# Mutating a minibinder against the photosynthetic reaction center cytochrome c subunit

The target is the photosynthetic reaction center cytochrome c subunit from Gemmatimonadota.

Target sequence: MYHLKRLRAFLTSACLATLVSSLSLAEAVDAQGWFPEEFKNLTIVPTDIAPDTLQAMMNSMADGLGVRCTFCHVREGRRTDFASDENKHKKIARDMMRMTQKINDEFLTRPGGLKVECITCHRGMKEPYTLAQVLSKTLAKEGLDAMMAKYGELREEYYGRAAYDFGEQTLMLMATDLEIEAGLRVLRKNLEYYPESADTHVQLGNLLLQSGDREGGIAALEEAVKLDPRNRWARGQLRRAREGDTTQDEE

Starting binder: MSDDDDFRSAEAFLDRLRATAEDILASGDDDRAERLYDRFDAFLSRLRSRERRLRRRPRSGSSLSLASRYKRLYRRAYNAMFRFLLRYRLF

Predicted structure:
Amino acid sequence: MYHLKRLRAFLTSACLATLVSSLSLAEAVDAQGWFPEEFKNLTIVPTDIAPDTLQAMMNSMADGLGVRCTFCHVREGRRTDFASDENKHKKIARDMMRMTQKINDEFLTRPGGLKVECITCHRGMKEPYTLAQVLSKTLAKEGLDAMMAKYGELREEYYGRAAYDFGEQTLMLMATDLEIEAGLRVLRKNLEYYPESADTHVQLGNLLLQSGDREGGIAALEEAVKLDPRNRWARGQLRRAREGDTTQDEE
Amino acid sequence: MSDDDDFRSAEAFLDRLRATAEDILASGDDDRAERLYDRFDAFLSRLRSRERRLRRRPRSGSSLSLASRYKRLYRRAYNAMFRFLLRYRLF
């Protein structure tokens, strides 16, 4: 008795879901597909394109940008109006498709060679900034604390997705453009993720020496040499720091 | 020669080192990269020595001001070399 009631309720719920789907204005959408069989307002692709081909193209673009259909297409209640041009992102997407076609057709012409897709540049993101570009913009607009918080936020969301380069060099390169105190903070953040980066320890050591922290600078350079004994740069920096220290004491 | 002329010569030398670094990054010549390393290293040592001499025997406030200019030039040169090493992967 209980199992029969559960089965009837389950079947009733499935019927309601099907009925809601069948009330769609498209009438071309079935239970397994939401994609229209009739296409309106096609501008970039051939008007006789196969529906499965068009859907695969649209899904590839959405995946490449990390968005849903409604990023580019107008939503009216439960329905998406694929034909409407009201959404500004749809117009931008058409321009990006024209650019992509031109690159592939006019510049990447080697048979069997490279072709670009949306994901090639966008990497699952709406705007395909590099990590360094995002961080530099945040620094300029909101300051160092905001930039460092942004780095942690982006790392938490995107690490391992090939969206951004979170390798040890990103923060090391950024630190070369910063004032000493800001650079020290950025390098210490980098060591939270890459404690065995000899290059980061070299950079930290030299920056500490420049700040007047002699003992801290030498200690960092010693750690760099320990981590990478074959690193000619690290050994040279350590030797220079020790020699300068000796000459300074003789004064 | 004036102290300003010497300093401007040092700045011009750094500009030449940076231009050489960009050329090597484009070409990928390991022998030139090693020689550039040696030139940068020698330059850094000279800048440090100049700053130290100016601080040990200050003749005026302008000597200490010039020492501070050499300290800042040292940082510029160091960062240029470090960026080159990271980008060329000479480590």

Every structure and binding outcome here is a prediction from a modeled interface, not a measurement.

## S45D

What does S45D do in the binder's second helix?

Predicted affinity rises. Serine only grazes target R240, whereas aspartate forms a salt bridge with it, and binder R48 now rests against that arginine too. The added charge pair probably outweighs a hydrogen bond lost between binder R75 and target Q210. This variant becomes the parent sequence.

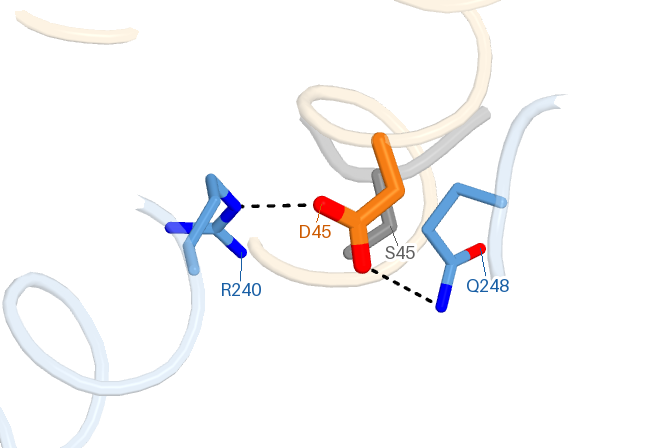
S45D beside target R240 and Q248, with the old side chain gray, the new one orange and target residues blue. Only one of the repeated predictions is pictured each time, with dashes for its possible hydrogen bonds; the discussion ignores those that don't recur across predictions.

## R83K/L86I

How does R83K/L86I fare in the third helix?

It comes out ahead in the prediction. Lysine keeps the salt bridge to target D177 but gives up arginine's contacts with target L173 and T176. Isoleucine stays against target Q169 and leaves L173. Meanwhile, binder Y78 and R48 gain hydrogen bonds to target Q203 and the R240 backbone, respectively. The benefit may lie in these adjustments, though neither mutation can be credited alone. Both are kept.

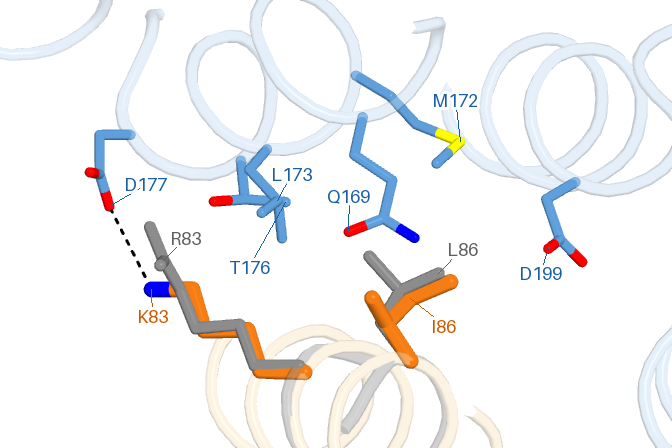
R83K/L86I with target Q169, M172, L173, T176, D177 and D199.

## Y74Q

What follows from Y74Q, earlier in the same helix?

Predicted affinity falls. Tyrosine lies against target R240, while glutamine finds no lasting partner, and the hydrogen bonds just gained by binder R48 and Y78 disappear. In this parent sequence, the ring may help hold those residues in place. Y74 stays.

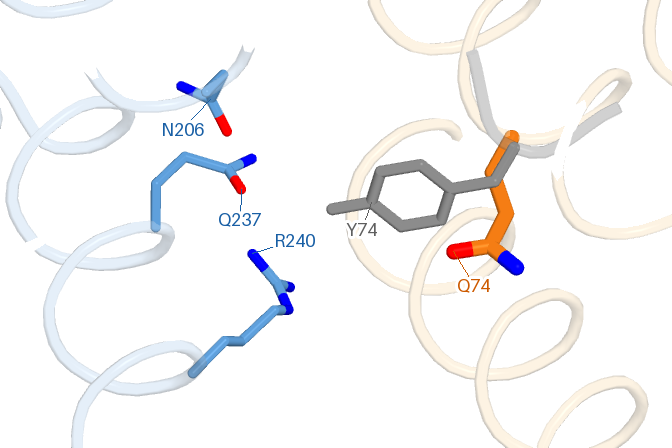
Y74Q with target N206, Q237 and R240.

## N79E/R89Q

What happens when N79E/R89Q alters the third helix and the loop after it?

The variant comes out far behind in the prediction and is dropped. In the parent sequence, N79 touches target T176 and hydrogen-bonds to its backbone, while R89 has no stable contact. The variant cannot be placed reliably, so its contacts are unknown. Glutamate lacks asparagine's side-chain hydrogen-bond donor, which might contribute, but the two mutations are not separated.

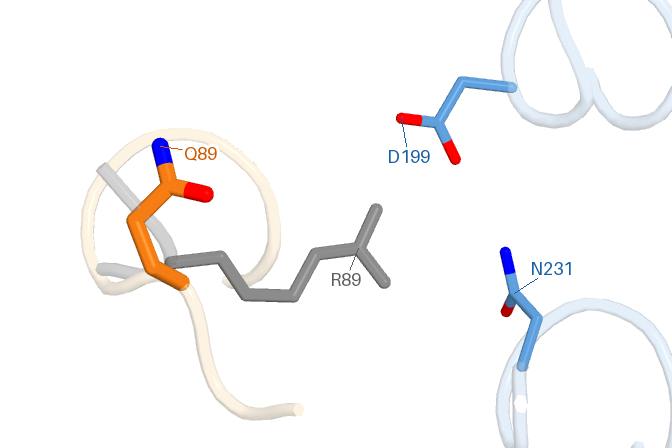
R89Q, with the variant laid onto the earlier design's pose, near target D199 and N231.

## F82Y

What difference does F82Y make in the third helix?

Predicted affinity falls steeply. Phenylalanine nestles among target M172, L173, T176 and Q203. Tyrosine retains M172 and Q203, trades the other two for target W233, and hydrogen-bonds to the backbone of target D199. Accommodating the hydroxyl seems to draw the ring out of a better hydrophobic fit, at a cost the new bond does not repay. F82 remains.

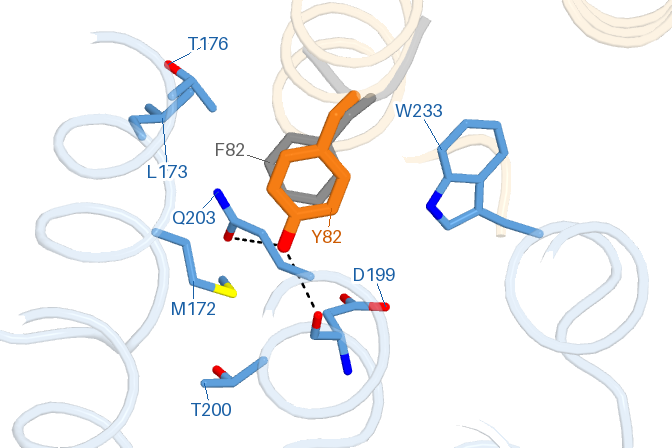
F82Y among target M172, L173, T176, D199, T200, Q203 and W233.

## L90M

How does the design respond to L90M in its terminal loop?

It comes out ahead in the prediction, and M90 joins the parent sequence. Neither leucine nor methionine holds a steady contact with the target. Elsewhere, binder K71 meets target Q210 and binder F82 meets target W233, while binder R48 loses its hydrogen bond to the target R240 backbone. The contacts offer no direct explanation for the gain.

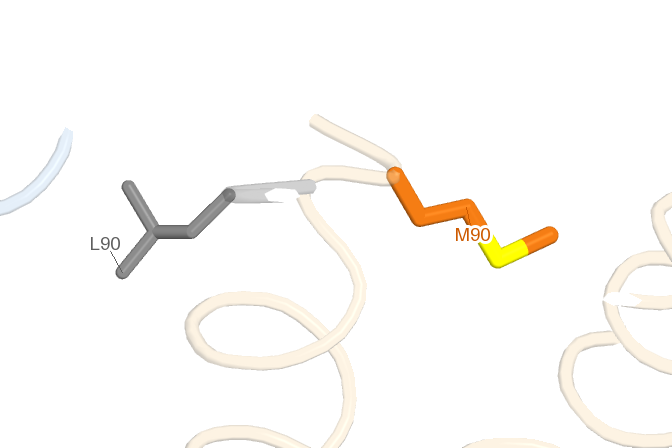
L90M, with the old binder laid onto the new pose and no target residue close enough to draw.

## D41E/R57H

Where does D41E/R57H, in the second helix and a loop, leave the design?

Predicted affinity falls, so neither mutation is kept. Glutamate preserves aspartate's salt bridges to target R239 and R240 but lacks the backbone hydrogen bond with R240, and binder F82 parts from target W233. Binder position 57 has no stable target contact before or after. These modest changes do not reveal which mutation is responsible.

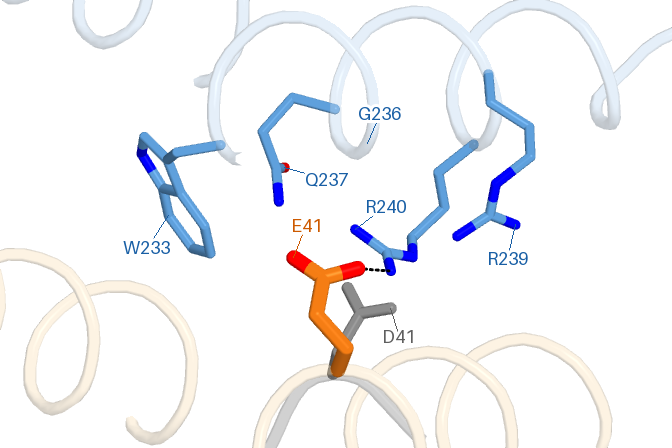
D41E with target W233, G236, Q237, R239 and R240.

## N79R

What does N79R do in the third helix?

It lands far behind the parent sequence in the prediction. Like asparagine, arginine touches target T176 and bonds to its backbone. Binder K83 and I86 even gain contacts, but on the second helix D41 and D45 lose their salt bridges to target R239, and binder L44 leaves target R240. The longer side chain may shift how the whole binder sits. N79 is retained.

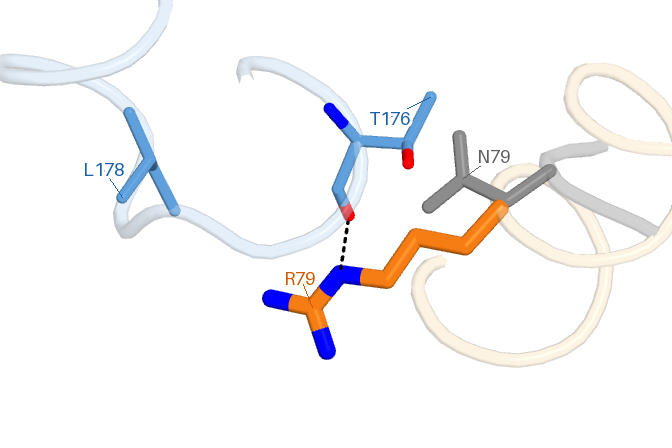
N79R with target T176 and L178.

## D41Y/I86N

How does D41Y/I86N, spanning the second and third helices, turn out?

Predicted affinity falls sharply. Tyrosine lies against target W233 and R240 and hydrogen-bonds to target Q237, but forfeits both of aspartate's salt bridges. Asparagine replaces isoleucine's packing against target Q169 with a hydrogen bond. Binder D45 also loses its bridge to target R239. Lost charge pairing is a plausible cause, although I86N may share the blame. Both are discarded.

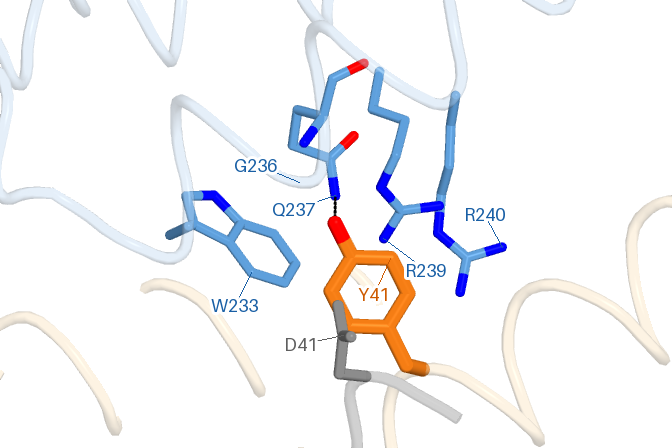
D41Y with target W233, G236, Q237, R239 and R240.

## R75S/N79M

What comes of R75S/N79M, one turn apart on the third helix?

The pair comes out far behind in the prediction and is set aside. In the parent sequence, R75 and N79 hydrogen-bond to the backbones of target L178 and T176, respectively. No trustworthy binding arrangement emerges for the variant. Serine is much shorter than arginine and methionine's side chain cannot donate a hydrogen bond, so either change could remove an anchor.

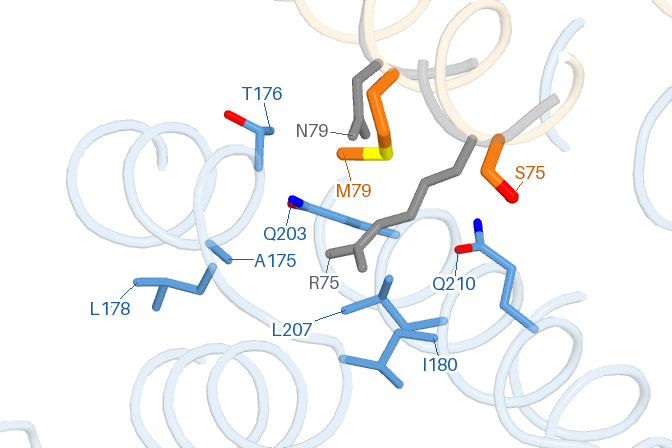
R75S/N79M with target A175, T176, L178, I180, Q203, L207 and Q210.

## R48N/Y78F

What is the effect of R48N/Y78F, in the second and third helices?

Predicted affinity rises. Binder R48 only brushes target R240, whereas asparagine hydrogen-bonds to its backbone. Phenylalanine gives up tyrosine's hydrogen bond to target Q203, keeps its packing against target Q203, N206, W233 and Q237, and adds V202. Binder K71, Y74 and R75 gain contacts too. The pair may let both helices settle more closely, and the mutations enter the parent sequence together.

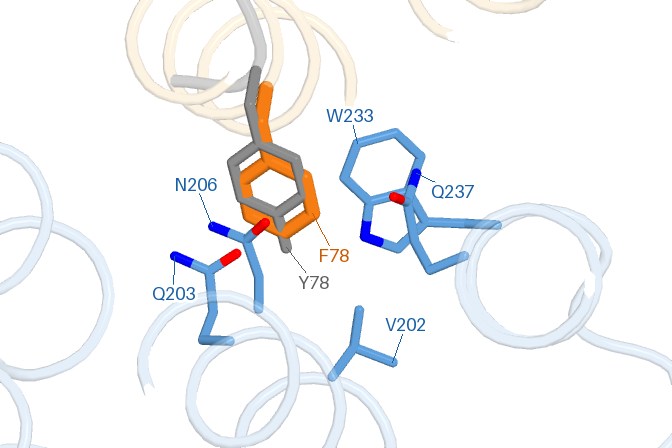
Y78F with target V202, Q203, N206, W233 and Q237.

## D41E

What does D41E do alone in this parent sequence?

Predicted affinity holds about level. Either acid bridges to target R239 and R240, suggesting that charge matters more here than length. The earlier setback with D41E/R57H may therefore reflect R57H or the different parent sequence. D41 stays.

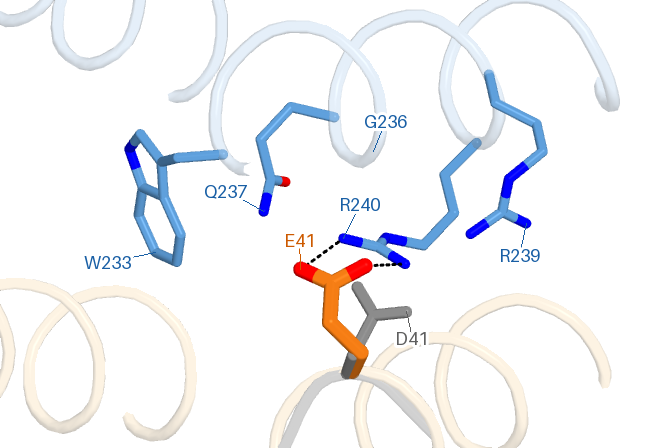
D41E with target W233, G236, Q237, R239 and R240.

## Y74Q

How does Y74Q fare in the present parent sequence?

The prediction is roughly a tie. Tyrosine hydrogen-bonds to target Q237 and R240 and leans on R240, while glutamine merely skims target Q210. The contacts do not explain why this loss is now tolerated, though the mutations adopted since may make the ring less necessary. Y74 is kept.

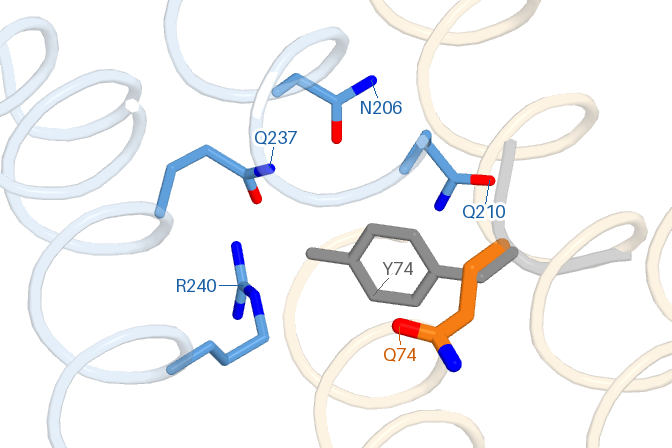
Y74Q with target N206, Q210, Q237 and R240.

## Y74F/K83R

What happens with Y74F/K83R on the third helix?

Predicted affinity is essentially unchanged. Phenylalanine rests against target Q237 and R240 without tyrosine's hydrogen bonds. Arginine keeps the salt bridge to target D177 and hydrogen-bonds to target T176, which lysine simply touches. Both swaps appear tolerated, though opposing effects could cancel. The parent sequence stands.

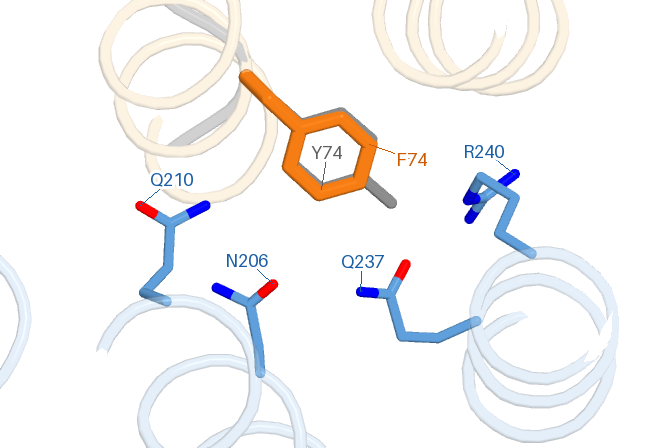
Y74F with target N206, Q210, Q237 and R240.

## S45D/R48N/Y78F/R83K/L86I/L90M

Which design is best overall?

The one carrying these six mutations comes out far ahead of the start in the prediction, with a confidently modeled interface.

Final binder: MSDDDDFRSAEAFLDRLRATAEDILASGDDDRAERLYDRFDAFLDRLNSRERRLRRRPRSGSSLSLASRYKRLYRRAFNAMFKFLIRYRMF

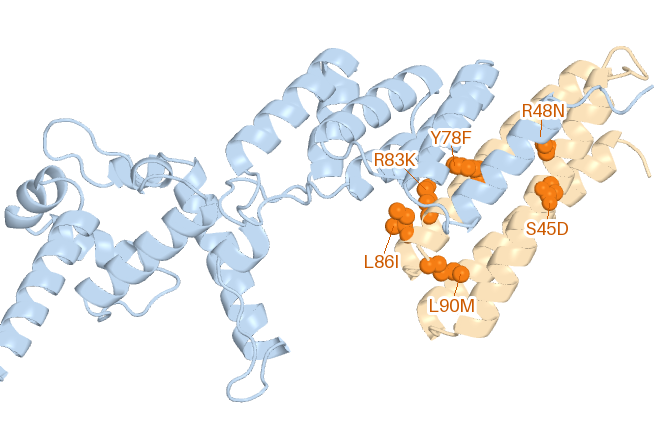
The whole final complex, with the target pale blue, the binder pale orange and side chains that differ from the start as orange spheres.

What does this target want from a binder?

On the binder's second helix, the predictions favor acids facing the target's arginines: E34 opposite R232, and D41 (or glutamate) and D45 opposite R239 and R240. Binder N48 adds a hydrogen bond to the target backbone.

On the third helix, they favor a nonpolar center. Binder F78 lies against target V202 and W233, binder F82 against target M172 and T176, and binder M81 and L85 also cover W233. Binder I86 extends the packing to target Q169 and L173. Around this center, binder R75 and N79 bond to the target backbone, and lysine or arginine at 83 pairs with target D177. Position 74 is more permissive, although glutamine there is tolerated in only one of two parent sequences.

The predictions argue against tyrosine at binder position 82 and against replacing N79, since every variant that does so falls far behind. Removing the acid at 41, shortening R75 or making 86 polar also looks risky, though that evidence comes only from paired mutations.